The target is the protein component of ribonuclease P from Chloroflexota.

Target sequence: MRKQLRLRRAKDFARLRQQGQTIRHPLMILSLLPNDLPYNRYGIITSKRLGNAVKRNRTRRLIREAVRLLHDGLKQGYDVVIITRHESVGKPYKVIQEAVYQLFLRVNLVKENK

Starting nanobody, numbered sequentially along the chain: QVQLQESGGGLVQAGGSLRLSCAASGRLFGRYTAGWFRQAPGKEREFVAAVFGFTGLTYNADSVKGRFTISRDNAKNTVSLQMNSLKPEDTAVYYCAALLGYGFRASDVLYWGQGTQVTVSS

The predicted pose of the binder on its target:
């Protein structure tokens, strides 16, 4: 995923926490807020409660890959944070991929095709 | 508004086969998880099978594994359930469903079909 598409600054995360729309999935939580950019930015949060660093890093990579593949099919102009939940640890990539897709669908971020 | 319509139900002898079909208005099954639930008399609706909307992974309830196969045709916007080696215990009203969620519970269903009766005689 390109560097400019990563949400990095603490103030951007804080704005999302205060003003964002939040949707829950058993494997992860998504927060969404419009930005003033022509593209989406993505942040992925894992907590220490999810397990050791290897497990957290794997989960983060799988979510990041799912987002990368879906990005071009999404409506643009939003800041997005995905917060992992314990049940996501150890899941196969296709299960993670489906969860990310379902969250994007629920917040109407997936583009409509004719 | 999305509508779901089942077909293919009927009476069949134990050991026989049926194929259920579900047609949706709009582009439902190319986006949502599609599934089948069933309800026997006096029981709650129970999960039978599902296919994920994006990845295409399929899941079957333990009671139907190896006997039932769910499939989806996104171009025709349909989902089907091939039911082989039918047992009297499979007798139920079968409901097509579109859902968002994990765990395949009745509470995760966004849209239900009207149901089609399957009766398996001994």
């Amino acid at each position: 995923m390109r560097k400019q598409l990563r949400l990095r600054r603490a103030k951007d995360f804080a704005r999302l926490r205060q003003q964002g729309q939040t949707i829950r999935h058993p494997l992860m939580i998504l927060s969404l807020l419009p930005n003033d950019l022509p593209y989406n930015r993505y942040g992925i949060i894992t907590s220490k409660r999810l397990g050791n660093a290897v497990k957290r890093n794997r989960t983060r990579r799988l979510i990041r890959e799912a987002v990368r593949l879906l990005h071009d099919g999404l409506k643009q102009g939003y800041d997005v944070v995905i917060i992992t939940r314990h049940e996501s640890v150890g899941k196969p990539y296709k299960v993670i991929q489906e969860a990310v897709y379902q969250l994007f669908l629920r917040v109407n971020l997936v583009k409509e095709n004719k | 508004q999305v509508q779901l319509q089942e077909s293919g139900g009927g009476l069949v002898q134990a050991g026989g086969s049926l194929r259920l079909s579900c047609a949706a208005s709009g582009r439902l099954f190319g986006r949502y998880t599609a599934g089948w639930f069933r309800q026997a008399p006096g029981k709650e609706r129970e999960f039978v099978a599902a296919v994920f909307g994006f990845t295409g992974l399929t899941y079957n309830a333990d009671s139907v594994k190896g006997r039932f196969t769910i499939s989806r045709d996104n171009a025709k916007n349909t989902v089907s359930l091939q039911m082989n080696s039918l047992k009297p215990e499979d007798t139920a009203v079968y409901y097509c469903a579109a859902l968002l969620g994990y765990g395949f519970r009745a509470s995760d269903v966004l849209y239900w079909g009207q149901g089609t009766q399957v009766t398996v005689s001994s």

Every structure and binding change described here is a computational prediction, not an experimental observation.

## Step 1: Across the three CDRs

Mutating the nanobody with R31E, T55Y and L100Q is likely a large setback. The variant has no reliable modeled position on the target, so only the old contacts offer clues.

In CDR1, Arg31 forms a salt bridge with the target's Glu112, which glutamate would turn into repulsion. In CDR2, Thr55 hydrogen-bonds to the target's Glu98, in a spot that may be too tight for tyrosine. In CDR3, Leu100 rests against the target's Gln102 and Arg106. Any of the mutations could be responsible, and the starting design remains the current lead.

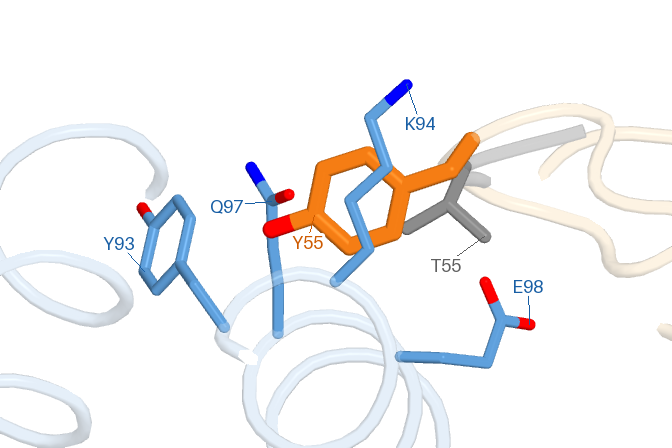
T55Y overlaid on the earlier pose near the target's Lys94, Gln97 and Glu98, with the old side chain gray, the new one orange and target residues blue. Dashes in these pictures mark polar contacts in a single prediction; the text counts only contacts that most of the models share.

## Step 2: Two hydrophobic swaps

Comparing F54L plus L57W with the current lead, the predicted binding advantage goes to the variant.

Leu54 loses phenylalanine's reach to the target's Leu70, but still touches Gln97 and Tyr101 and keeps the backbone hydrogen bond to Glu98. Where Leu57 only grazed the target's Val95, Trp57 covers Pro92, Lys94 and Val95. The nanobody's Phe52 also gains contact with Val95, while its Tyr32 leaves Leu105.

A broad ring suits this patch of proline, valine and lysine carbons, and may explain the gain, though neither mutation is tested alone. Both carry forward.

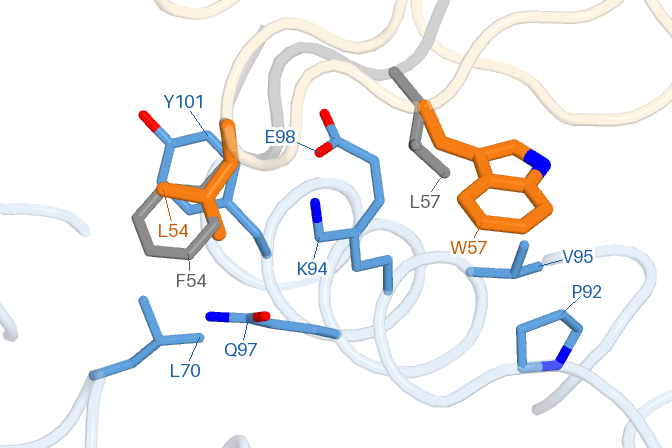
F54L and L57W beside the target's Leu70, Pro92, Lys94, Val95 and Tyr101.

## Step 3: Acids in CDR2

The modeled complex suggests that G53E, L54E and W57I together greatly loosen binding. No convincing pose emerges.

In the current lead, the backbones of Gly53 and Leu54 hydrogen-bond to the target's Glu98. Placing more negative charge beside that acid is plausibly costly, and isoleucine offers less surface than Trp57 to cover the target's Pro92. The lead is unchanged.

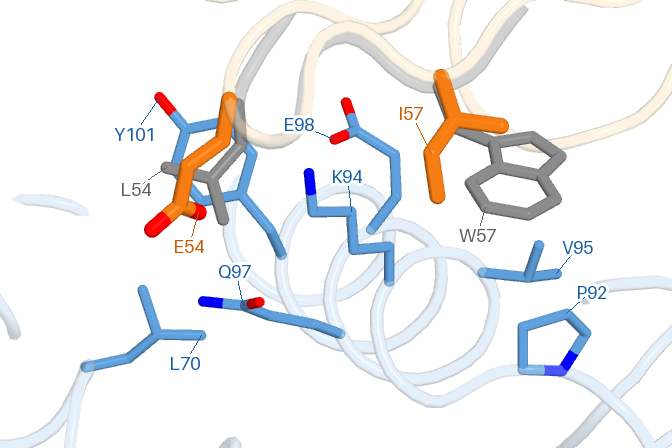
L54E and W57I overlaid on the earlier pose, near the target's Pro92, Val95, Glu98 and Tyr101.

## Step 4: Valine, proline and leucine

The combination of R31V, L54P and Y59L is likely a major step backward, and its placement on the target is uncertain.

Proline has no backbone NH, so it cannot donate Leu54's hydrogen bond to the target's Glu98. Valine shortens Arg31, which in the current lead lies against the target's Leu105 and bonds to the Lys111 backbone. Tyr59 only brushes the target's Val95, making it a less obvious suspect. None is kept.

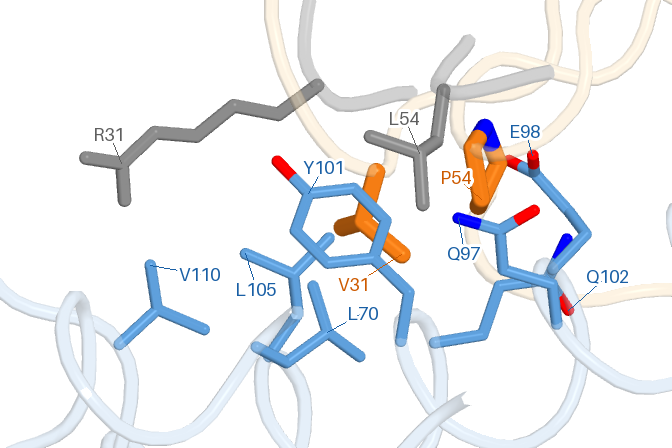
L54P and R31V overlaid on the earlier pose, with the target's Glu98, Tyr101 and Leu105.

## Step 5: Positions 33 and 54

Between T33E plus L54F and the current lead, predicted binding strongly favors the lead. The model cannot settle on a pose for the variant.

Phe54 already fitted against the target's Leu70, Gln97 and Tyr101 in the starting design, so suspicion falls more on T33E. It replaces a small, neutral hydrogen-bond partner of the target's Gln102 with a longer, charged one.

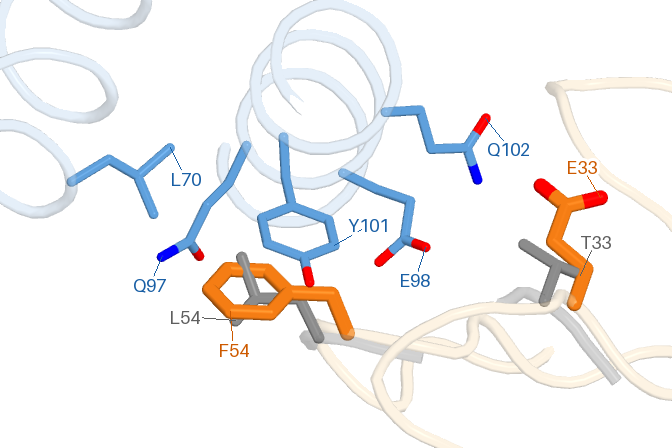
L54F and T33E with the target's Leu70, Glu98, Tyr101 and Gln102.

## Step 6: Positions 31, 54 and 102

Modeling suggests that R31H, L54I and Y102F together weaken binding sharply, leaving no dependable pose.

The nanobody's Tyr102 touches the target's His25, Pro26, Leu27, Lys91 and Val95, and hydrogen-bonds to Lys91. Phenylalanine keeps the ring but drops the hydroxyl. Histidine lacks Arg31's reach, and isoleucine branches closer to the backbone than Leu54. These effects cannot be separated, and the lead stays.

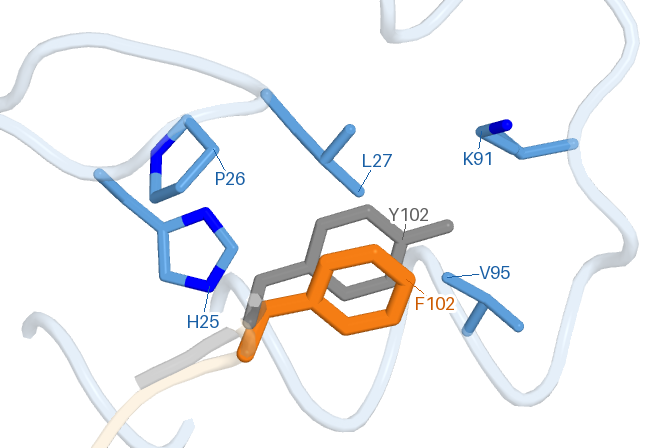
Y102F beside the target's His25, Pro26, Leu27, Lys91 and Val95.

## Step 7: Larger at 53, smaller at 57

G53L with W57T is likely a severe setback, with no trustworthy complex to inspect.

Leucine adds bulk where the nanobody's backbone approaches the target's Glu98, and threonine removes the ring lying over its Pro92, Lys94 and Val95. Crowding, lost coverage or both could be to blame. Neither mutation is kept.

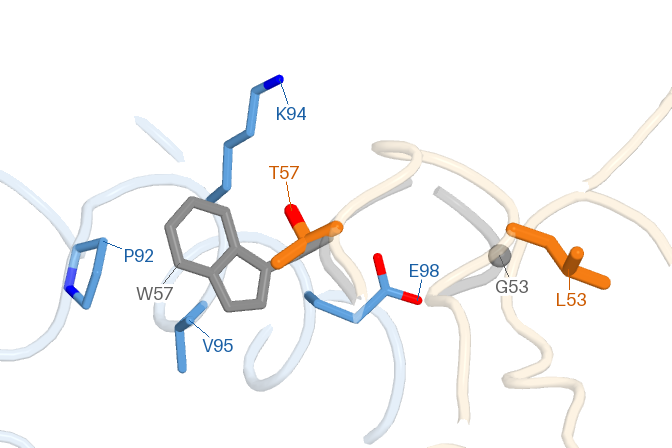
W57T and G53L overlaid on the earlier pose, near the target's Pro92, Lys94, Val95 and Glu98.

## Step 8: Aromatics in CDR1 and CDR3

Set R31W plus Y102F against the current lead, and the lead has a wide predicted advantage. The variant's pose is unresolved.

Tryptophan replaces the flexible, charged Arg31 beside the target's Leu105 and Lys111, while Phe102 again gives up the hydrogen bond to the target's Lys91. Every variant that replaces Arg31 has fared badly, which hints that it matters, but each carries other mutations too.

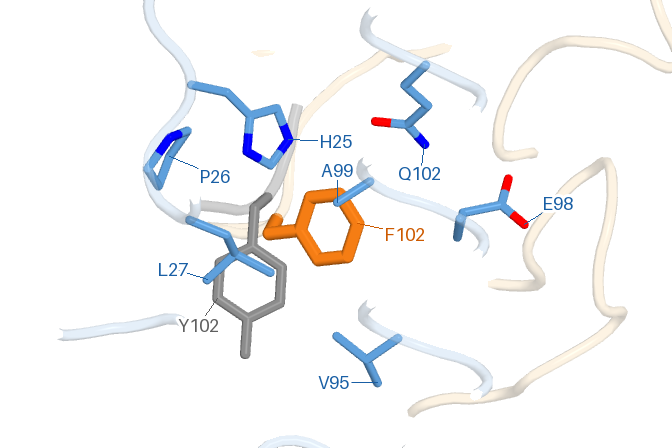
Y102F with the target's His25, Val95, Glu98, Ala99 and Gln102.

## Step 9: Moving hydroxyls

The modeled complex suggests that L54Y, T55S and Y102F together tighten binding.

Tyr54 reaches the target's Leu70 while keeping Gln97, Tyr101 and the backbone bond to Glu98. Ser55 preserves threonine's hydrogen bonds to Glu98 and the Lys94 backbone. Phe102 leaves the target's Pro26, Leu27 and Lys91, retains His25 and Val95, and meets the helix at Glu98, Ala99 and Gln102.

There are losses too: the nanobody's Thr33 and Leu100 let go of Gln102, and its Gly53 no longer bonds to Glu98. Closer packing along the helix may outweigh these. Y102F is evidently acceptable in this setting, which points further toward its partners in steps 6 and 8. All three mutations enter the current lead.

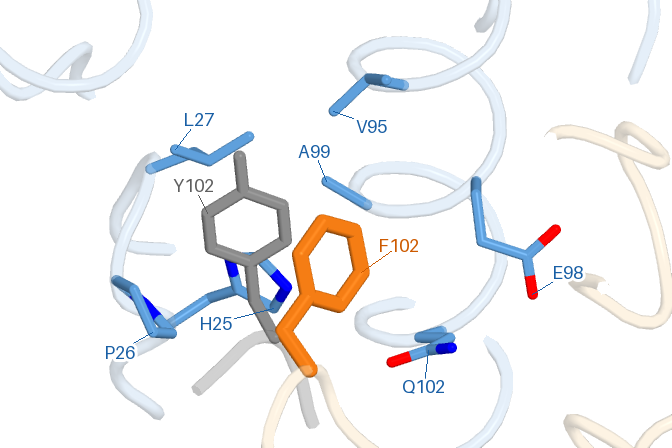
Y102F among the target's His25, Pro26, Val95, Ala99 and Gln102.

## Step 10: Positions 57 and 102

W57Y with F102M is likely an improvement.

Tyr57 covers the same target residues as tryptophan: Pro92, Lys94 and Val95. Met102 touches only His25 and Ala99, giving up Val95, Glu98 and Gln102, and the nanobody's Ser55 packs less against Glu98 while keeping its hydrogen bonds. Flexible methionine may fit more comfortably than a ring, but the contacts do not explain the gain. Both mutations carry forward.

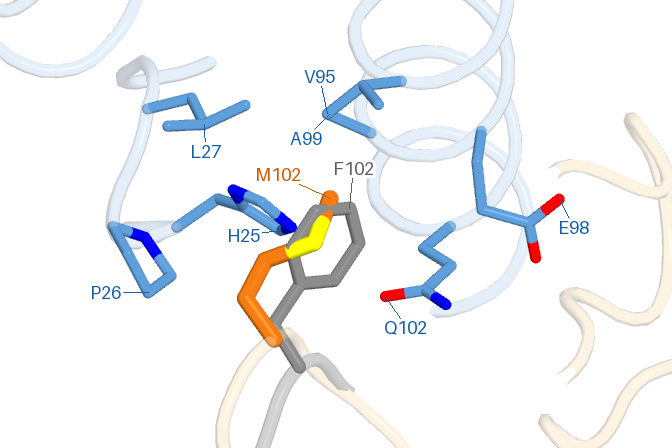
F102M beside the target's His25, Val95, Ala99 and Gln102.

## Step 11: Rings at 52 and 55

For F52H plus S55Y versus the current lead, the predicted advantage lies heavily with the lead. The model finds no clear placement for the variant.

Histidine makes position 52 more polar where phenylalanine rests on the target's Val95 and Glu98. Tyrosine moves the hydroxyl of position 55 far from where serine holds it against Glu98. As in step 1, a ring here may simply be too large.

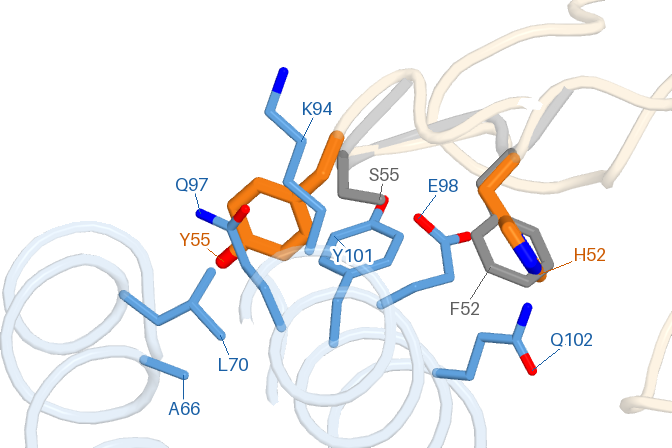
S55Y and F52H overlaid on the earlier pose, near the target's Lys94, Gln97 and Glu98.

## Step 12: Smaller at 54 and 102

The model suggests that Y54L with M102T loosens binding substantially.

Leu54 keeps tyrosine's partners, but Thr102 trades the target's His25 and Ala99 for Val95. The nanobody's Ser55 loses Gln97 and its bond to the Lys94 backbone, and Tyr57 slips off Pro92. Renewed hydrogen bonds from the nanobody's Thr33 and Gly53, and a contact between its Arg31 and the target's Tyr101, apparently do not compensate. Threonine may be too short to hold CDR3 in place, though Y54L could contribute. The lead stays.

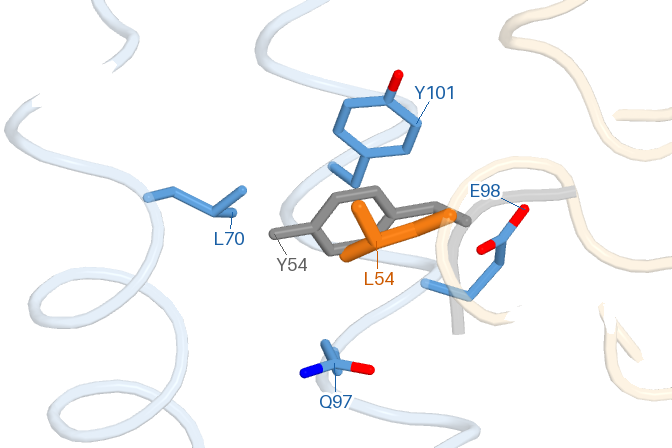
Y54L with the target's Leu70, Gln97, Glu98 and Tyr101.

## Step 13: Replacing two tyrosines

Y54F with Y57K is likely a large setback, and yields no credible pose.

Phenylalanine keeps the ring that faces the target's Leu70 and Tyr101. Lysine seems the more disruptive change, since it removes the flat surface over the target's Pro92 and Val95 and brings positive charge near Lys94. Neither is retained.

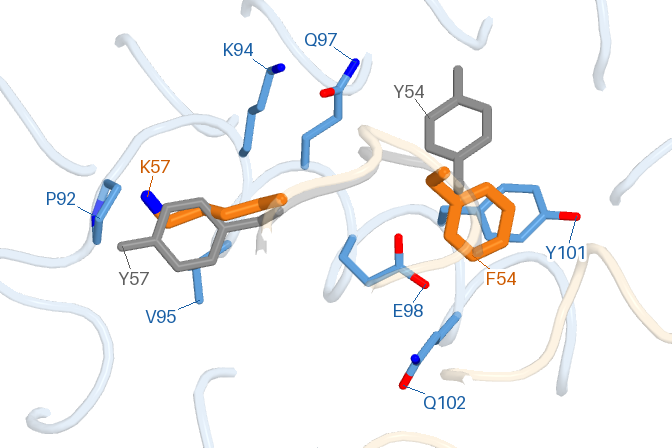
Y54F and Y57K overlaid on the earlier pose, near the target's Pro92, Lys94, Val95 and Tyr101.

## Step 14: Leucine and tryptophan

Weighing Y54L plus Y57W against the current lead, predicted binding favors the lead by far. The variant cannot be placed reliably.

This same pair made good contacts in step 2, with Leu54 against the target's Tyr101 and Trp57 over its Pro92. The nanobody then had Thr55 and Tyr102, and now has Ser55 and Met102. The old contacts do not explain the drop, but it suggests that these positions depend on one another.

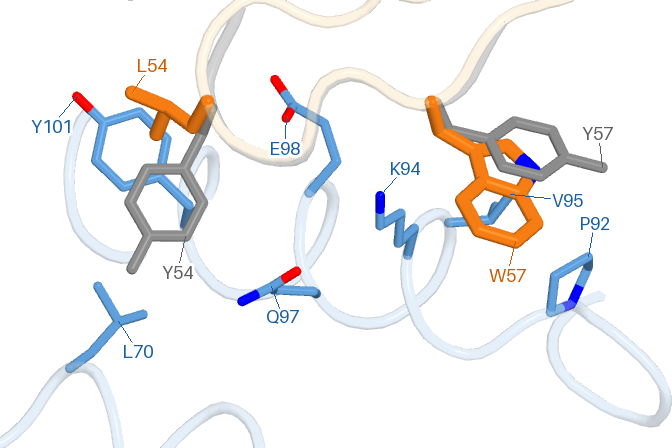
Y57W and Y54L overlaid on the earlier pose, with the target's Leu70, Pro92, Val95 and Tyr101.

## Step 15: Neighbors in CDR2

The modeled complex suggests that Y54L with S55T leaves binding about the same.

Leu54 loses the target's Leu70, while Thr55 keeps serine's hydrogen bonds and adds packing against Glu98. The nanobody's Thr33 and Gly53 regain their bonds to Gln102 and Glu98, respectively, and its Met102 reaches Leu27. Leu54 has done well only beside Thr55, so threonine's extra methyl may offset the smaller neighbor. With no clear gain, the lead stays.

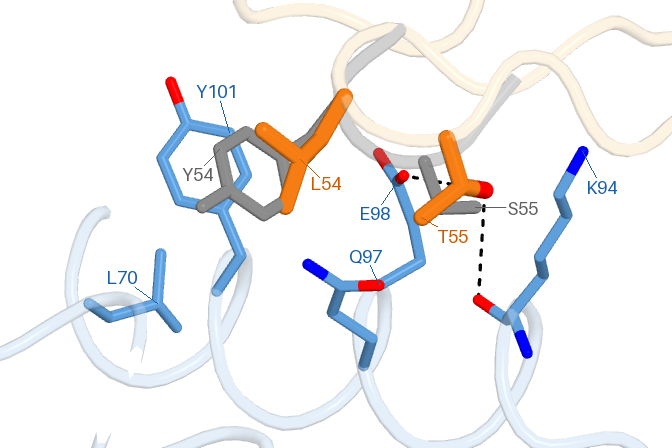
S55T and Y54L beside the target's Leu70, Lys94, Gln97 and Glu98.

## Step 16: Positions 53 and 55

G53Y with S55N is likely a big step backward.

Where Gly53 only skimmed the target's Glu98, Tyr53 makes a backbone hydrogen bond to it and touches Tyr101. Asn55 keeps the backbone bonds with Lys94 and Glu98, but its side chain now bonds to Gln97 instead of Glu98. The nanobody's Tyr57 loses Pro92 as its Tyr59 gains Val95. The added contacts seem a poor exchange for a hydroxyl on Glu98 and a well-seated Tyr57, and neither mutation is kept.

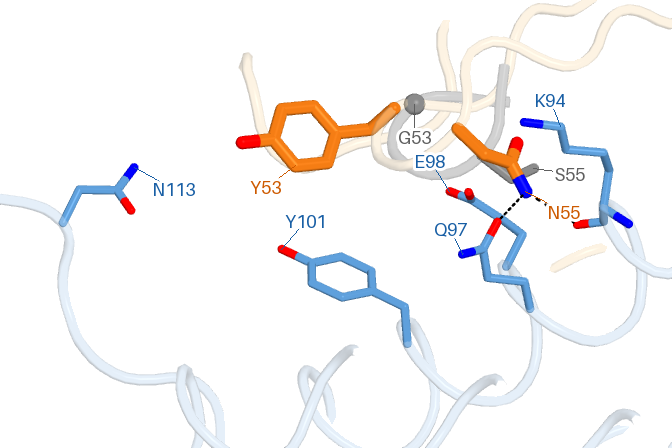
S55N and G53Y with the target's Lys94, Gln97, Glu98 and Tyr101.

## What the target wants

The best design comes from step 10 and differs from the start by F54Y, T55S, L57Y and Y102M. It is predicted to bind far better than the starting nanobody, with moderate confidence in the modeled interface.

Final sequence: QVQLQESGGGLVQAGGSLRLSCAASGRLFGRYTAGWFRQAPGKEREFVAAVFGYSGYTYNADSVKGRFTISRDNAKNTVSLQMNSLKPEDTAVYYCAALLGMGFRASDVLYWGQGTQVTVSS

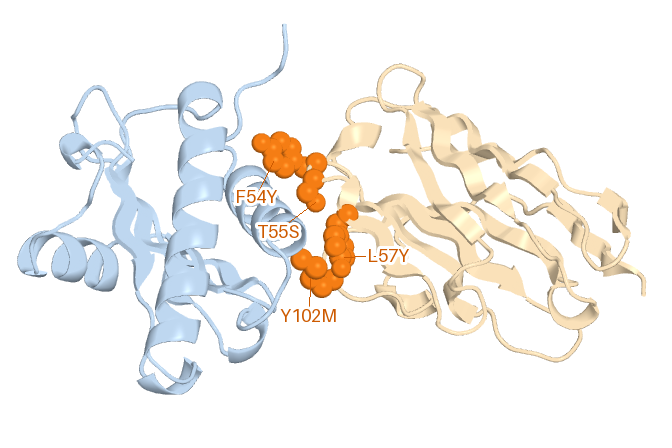
The final complex, with the target pale blue, the nanobody pale orange and side chains that differ from the start as orange spheres.

The predictions favor a CDR2 fitted closely to the target's helix around Glu98. That means a small hydroxyl side chain, serine or threonine, at nanobody position 55, and a backbone at 54 free to hydrogen-bond to Glu98. Position 54 suits tyrosine against the target's Leu70, Gln97 and Tyr101, or leucine when paired with Thr55. Position 57 suits an aromatic ring over Pro92, Lys94 and Val95, with Phe52 alongside.

In CDR3, the favored design has Met102 against the target's His25 and Ala99, and the Gly101 backbone bonded to Gln102. In CDR1, it keeps Arg31 on the target's Leu105, with Arg27 forming a salt bridge to Glu112.

The predictions argue against acids near the target's Glu98 and Gln102, and against replacing the nanobody's Arg31 or Gly53. They also disfavor proline at 54, larger residues at 55, nonaromatic replacements at 57 and threonine at 102. All of these were tested in combination, so they are best treated as cautions about residues whose effects depend on their neighbors.